Designing a minibinder for PhoU

A lysine, with its long hydrocarbon stem and charged tip, stands beside a leucine-rich patch on the helices of our target, the phosphate-specific transport system accessory protein PhoU from the Terrabacteria group.

Target sequence: MVRTGFSAELDQLRLQVEVMGVRVDQNLERMRAFLASGDLTIAQQAIDADDDIDAMNLSLTERCYDLLAREAPVASDLRFVISVMRVLGELERIGDLSLRVAKIGIDWDVIHQYNVTYDILVSMADTAVDLYRQALSAWSSQDLAQADHLARSGRVLDLANEHLARELLRLDGPTAVPAALHSLVVGKALDRIADHAAIIGSRLRYLLTGDPGHLAAEIR

Starting binder: MDFDRFEKLVDRLKKLAKKSNKSDPKIQKVLRKFLRKLIKEFANFDDDDDDEDEVDDLDDLLRDLLD

The predicted pose of the binder on its target:
């Protein structure tokens, strides 16, 4: 009886992580759309939506602590609650990083003046959003093969990072320095989004297999 | 370099870049030197560091110029 009710609470927790993941996806899409257009209304929508994401993170984290205190779970149930708490942290960081890009605001105009580096940033954003959506798919399906592929994708932006850096060093003109500084902030945020999405894969591998060796990527 | 330190250095360089619109050649040279350092740190290039004490020197110069 108690275990049946507890299993339902674990299922609800898994689904609520998925709901939070969808809210983060909506803000990542706002981030991508803002970067592609410079539309300050989209940037403001991302800023406004972050309070909802933060509230969900807090609520689900408190629910995890409540479950640990009431049920004293062991073995795979403990591993699941701990893994949820870690994934919630990754989702919050990804949401925060997408907000960091949106907060560039009007300085988008300066980035946009340099189309080579701007185009690299847009491509990096597409890649980061795609990797995040792989994380959502892996979580919702609880699929080990998807989790493994995702966990191995943490360096997917390395070539884009090198390309961006080389082109930033070539910028010239009266706005080159501010353009490079804002471009570095955007590029680093996008790189970090990809890293955190891959960590969700590592966390899911651990959840599905019980092998703590899958957690090595989180040392980063 | 962790992300918090990276963002702090970017913020200080943004402030210096606003001052460099006044066309001070010394500020421009320091600004471009440190920007090159940040870009290399971002890319994780395994290049030779020209000046390994440049972060501390820039912090001192930024403090003087922004005060």

All structures here are predicted, and every verdict on binding is computed from them rather than measured.

The binder has 67 residues, so any higher number below belongs to the target. Initially, its first helix lays F3 and F6 against that lysine, K188, sets V10, L13 and K14 on target L181, and pairs E7 with target R100. Its second helix brings L31 and L35 to target V177, and I39 and F42 to target L184. Each design is made from the best so far, called the parent.

Problem: Design 1 makes the substitution F3->W in the first helix. What does a larger ring do?

Solution: Predicted binding is essentially unchanged, and the parent stays. W3 keeps the phenylalanine's contacts with target L97 and K188 and also reaches R100, A189 and R192, but the wider coverage brings no clear benefit.

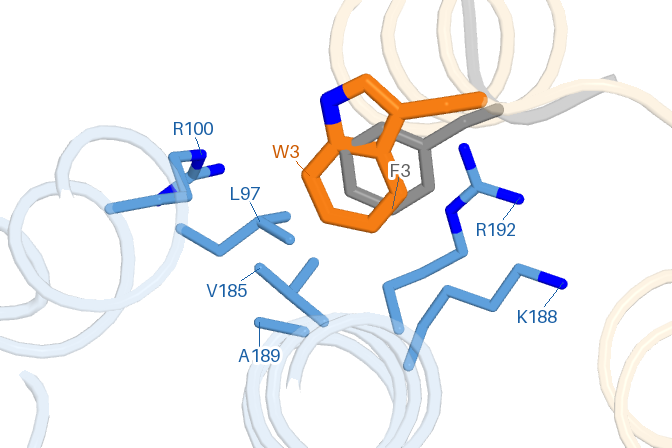
F3->W near target L97, K188 and R192, with the old side chain gray, the new one orange and target residues blue. In every panel, a dashed line is a polar contact in that particular model; some don't hold up in repeat predictions, and the text doesn't count them.

Problem: Design 2 combines K14->L in the first helix with A43->M in the second. How does it fare?

Solution: The modelled interface improves, and both substitutions are carried forward. K14 lies only against target L181, whereas L14 also meets P178 and H182. M43 rests on target N161, which alanine only grazes, while binder L35 loses V177. Leucine plausibly suits this largely nonpolar patch better than lysine, though either substitution could be responsible.

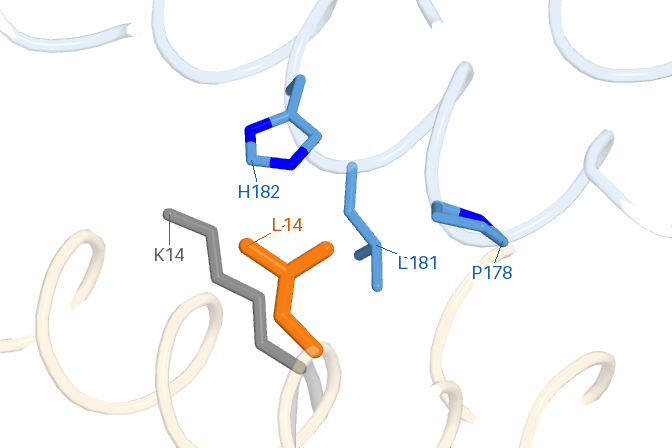
K14->L beside target P178, L181 and H182.

Problem: Design 3 tries F3->W on this new parent. What happens?

Solution: The substitution is predicted to be beneficial and is kept. Here F3 already touches target L97, K188 and R192, and W3 adds R100 and A189. A broad indole can lie along lysine and arginine stems, but its partners match those in design 1, so the contacts do not explain the different outcome.

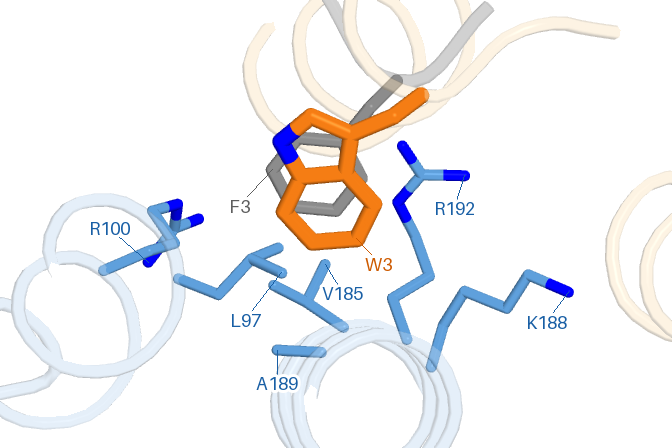
F3->W among target L97, R100, K188, A189 and R192.

Problem: Design 4 makes D2->Y near the N-terminus, F6->D in the first helix and R32->H in the second. What follows?

Solution: The modelled interface deteriorates sharply, and the parent stays. F6 covers target L184, V185 and K188, while D6 holds none of them. H32 touches V177 in place of the arginine's hydrogen bond to the L171 backbone, and position 2 remains unengaged. The binder shifts, and W3 loses L97, R100 and A189. A carboxylate facing nonpolar side chains is a likely cause, though it is not tested alone.

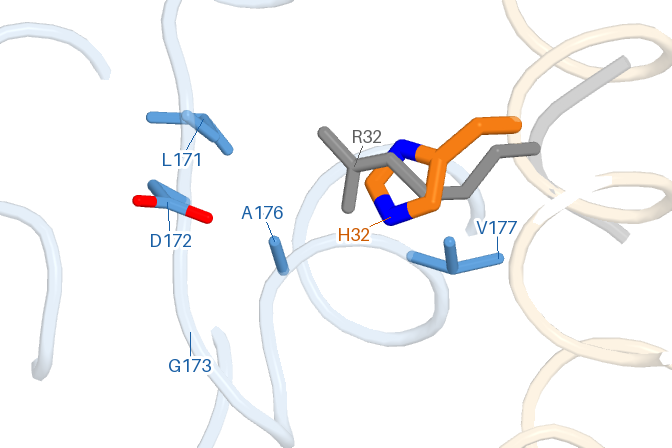
R32->H near target L171 and V177.

Problem: Design 5 puts E7->Y in the first helix, with R36->Y and F42->Q in the second. How does the calculation respond?

Solution: Predicted binding is reduced, so none is kept. Y7 touches target R100 and V185 but cannot form the glutamate's salt bridge to R100, and the bridge from binder D11 goes too. Q42 hydrogen bonds to K188, giving up the ring's packing against N161, L184 and K188. Position 36 stays on L169. Lost charge pairing and lost aromatic packing may both contribute.

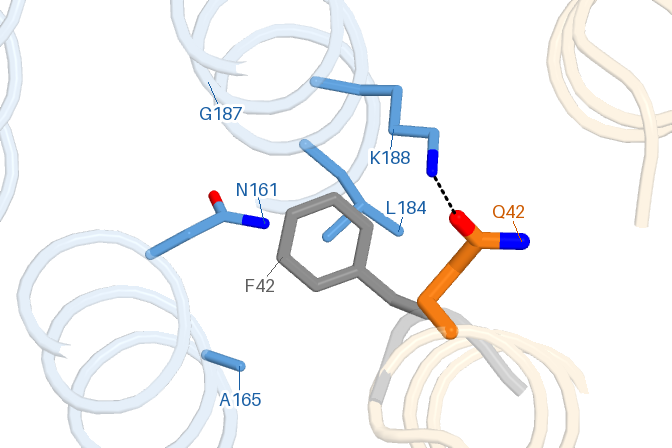
F42->Q beside target N161, L184 and K188.

Problem: Design 6 pairs V10->F with F42->M. What comes of these nonpolar exchanges?

Solution: The pair is strongly disfavored by the calculation and is dropped. In the parent, V10 sits on target L181 and V185, and F42 on N161, L184 and K188. The new binder cannot be placed reliably, so its contacts are unknown. Crowding at position 10 and loss of the ring at 42 are both possible causes.

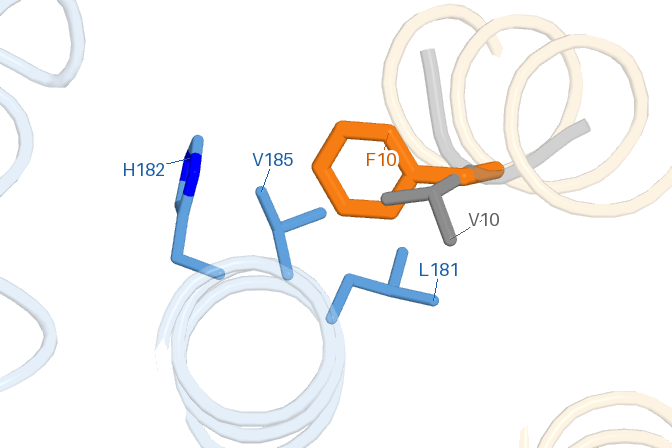
V10->F with target L181, H182 and V185.

Problem: Design 7 makes V10->I and R36->H. Does the balance move?

Solution: Together they are predicted to be neutral, leaving the parent in place. I10 adds target L184 to the valine's L181 and V185, and H36 leans on L169 as arginine does. There appears to be room for an extra carbon at position 10.

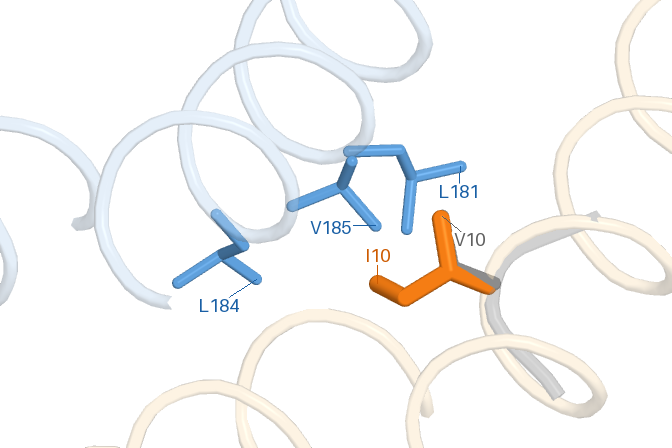
V10->I beside target L181, L184 and V185.

Problem: Design 8 removes a negative charge from a binder loop with D46->N. What is the effect?

Solution: Predicted binding is about the same, and the substitution is not kept. Neither side chain has a lasting contact with the target, which probably explains the result. Binder W3 loses target R100 without evident cost.

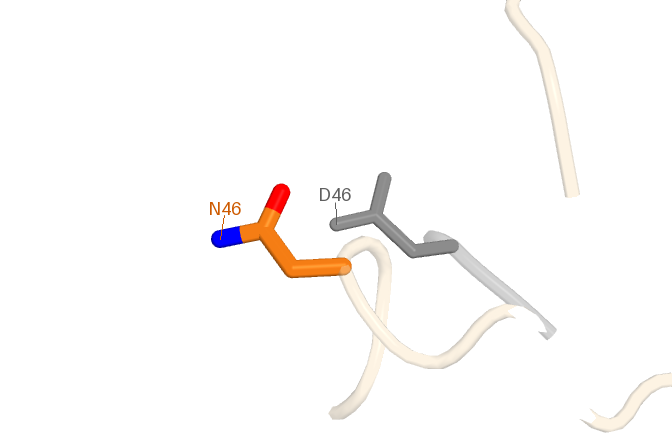
D46->N, with no target residue near enough to draw.

Problem: Design 9 brings L14->Y to the first helix and Q28->Y and L31->E to the second. How does it compare?

Solution: It is expected to be a much weaker binder and is discarded. Y14 retains target P178 and H182 and hydrogen bonds to D107, but leaves L181. Where Q28 only brushes V177, Y28 hydrogen bonds to D172 and the G173 backbone. E31 replaces leucine with a charge against nonpolar V177, and W3 loses L97, R100 and A189. The new hydrogen bonds apparently cannot repay the disturbed packing.

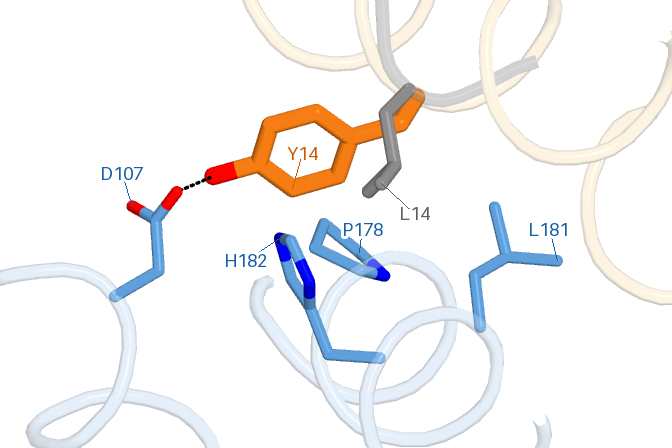
L14->Y near target D107, P178, L181 and H182.

Problem: Design 10 makes D2->W and W3->A, plus L38->Y in the second helix. What does rearranging the aromatics do?

Solution: The combination is predicted to be highly deleterious, and the parent stays. In the parent, D2 is unengaged, W3 spans the target from L97 to R192, and L38 touches L184. No dependable placement emerges for the new binder. Removing the indole is a plausible cause, but the bulkier Y38 could also interfere.

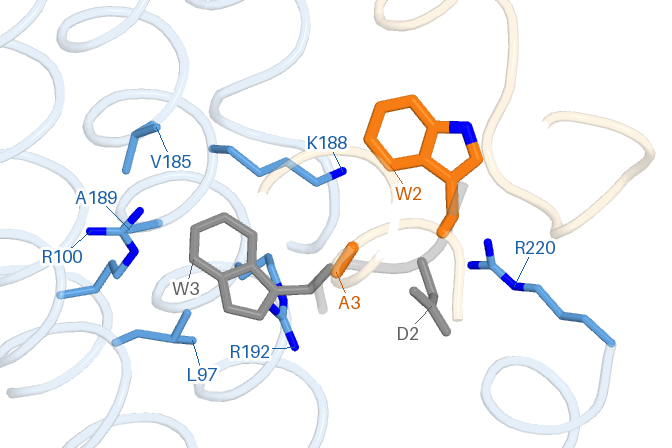
W3->A and D2->W with target L97, R100, K188 and R192.

Problem: Design 11 joins V10->I and F42->Y with L61->E in the third helix. What results?

Solution: Predicted binding is improved, and this becomes the parent. Y42 keeps the ring's contacts with target N161, L184 and K188, adds L164, A165 and G187, and hydrogen bonds to N161. I10 keeps L181 and trades V185 for L184, while position 61 stays off the target. Since V10->I belongs to a neutral pair in design 7, tyrosine is an attractive explanation, although no design isolates it.

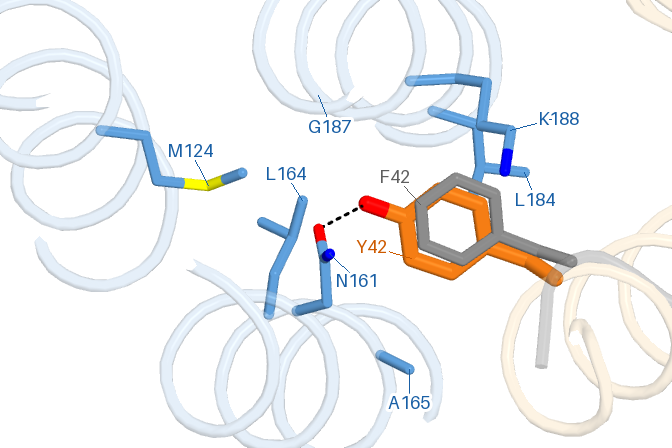
F42->Y among target N161, L164, L184 and K188.

Problem: Design 12 makes I27->Q and L31->I in the second helix and D57->E in the third. How is it judged?

Solution: It is favored by the calculation, and all three are carried forward. I31 lies on target V177 just as leucine does, and positions 27 and 57 have no persistent target partner before or after. Elsewhere, R36 gains L169, W3 loses V185 and F6 loses K188. These contacts offer no clear reason for the gain.

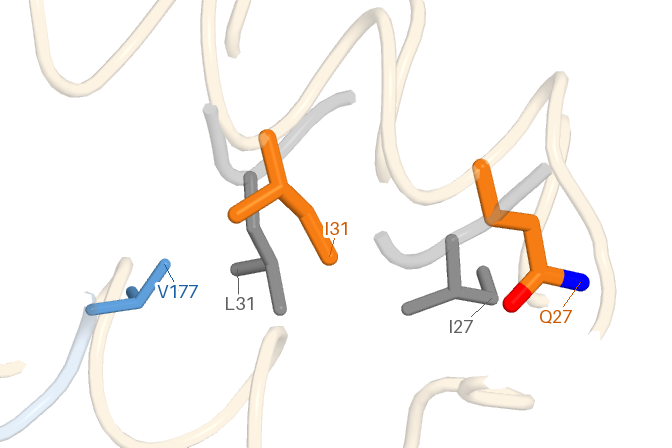
L31->I and I27->Q with target V177.

Problem: Design 13 combines I10->V, L14->N and L38->F. What becomes of the interface?

Solution: Predicted binding is greatly reduced, and the parent stays. V10 gives up target L184, and N14 only skims L181 and H182, where leucine rests against both and P178. F38 settles on L181 and L184, which L38 hardly reaches in this parent, but the salt bridge from binder D11 to R100 disappears. Losing nonpolar cover at position 14 may matter, in line with designs 2 and 9.

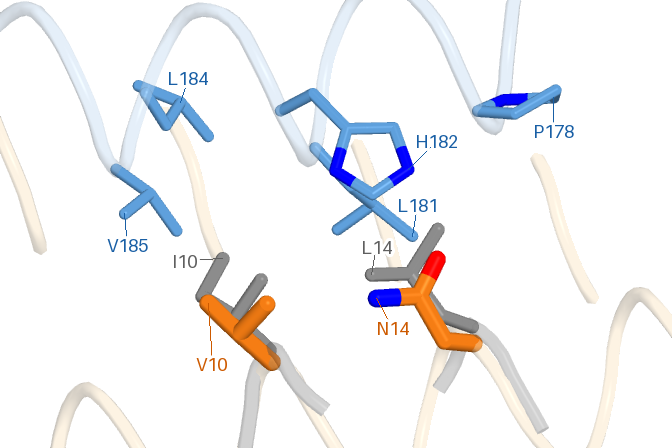
I10->V and L14->N beside target P178, L181, H182 and L184.

Problem: Design 14 makes K40->F in the second helix. What does a ring do here?

Solution: The substitution is predicted to be neutral and is not kept. Neither lysine nor phenylalanine engages the target, so the ring probably has nothing to cover. Binder F6 picks up K188 and M43 picks up N161, to little effect.

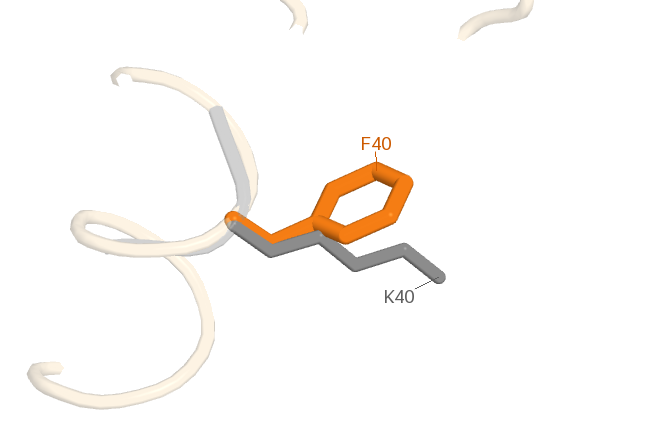
K40->F, with no target residue close enough to show.

Problem: Design 15 repeats K40->F alongside V55->M in the third helix. How does the pair do?

Solution: Predicted binding is again about unchanged, and the parent stands. Both positions stay off the target before and after, and F6 once more gains target K188.

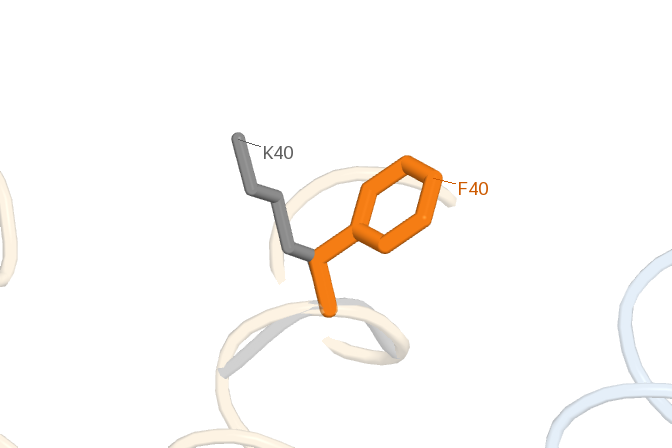
K40->F in design 15, with no target residue within drawing range.

The best overall is design 12, which is expected to be a much stronger binder than the start.

Final binder: MDWDRFEKLIDRLLKLAKKSNKSDPKQQKVIRKFLRKLIKEYMNFDDDDDDEDEVDELDDELRDLLD

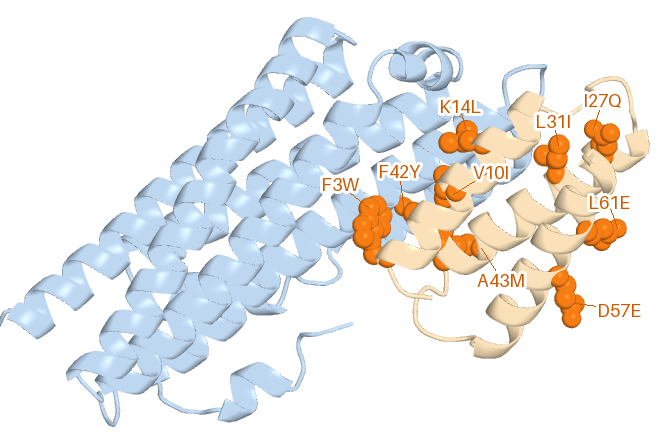
The final complex, with the target pale blue, the binder pale orange and side chains that differ from the start as orange spheres.

The predictions favor a binder that covers the target's nonpolar patch with aliphatic side chains: I10, L13 and L14 around target L181, I31 and L35 on V177, and I39 against L168, L169 and L184. They favor aromatics around target K188 and L184, with tryptophan at 3, phenylalanine at 6 and, at 42, a tyrosine that also hydrogen bonds to N161. At the edges, acidic E7 and D11 pair with target R100, and R32 reaches the L171 backbone.

The disfavored designs all carry several substitutions, so the warnings are inferences. Avoid charged or polar side chains at binder positions 6, 14 and 31, a bulky ring at 10, removal of the rings at 3 and 42, and loss of the salt bridges to target R100. The substitutions tried at 40, 46 and 55, off the interface, make little predicted difference.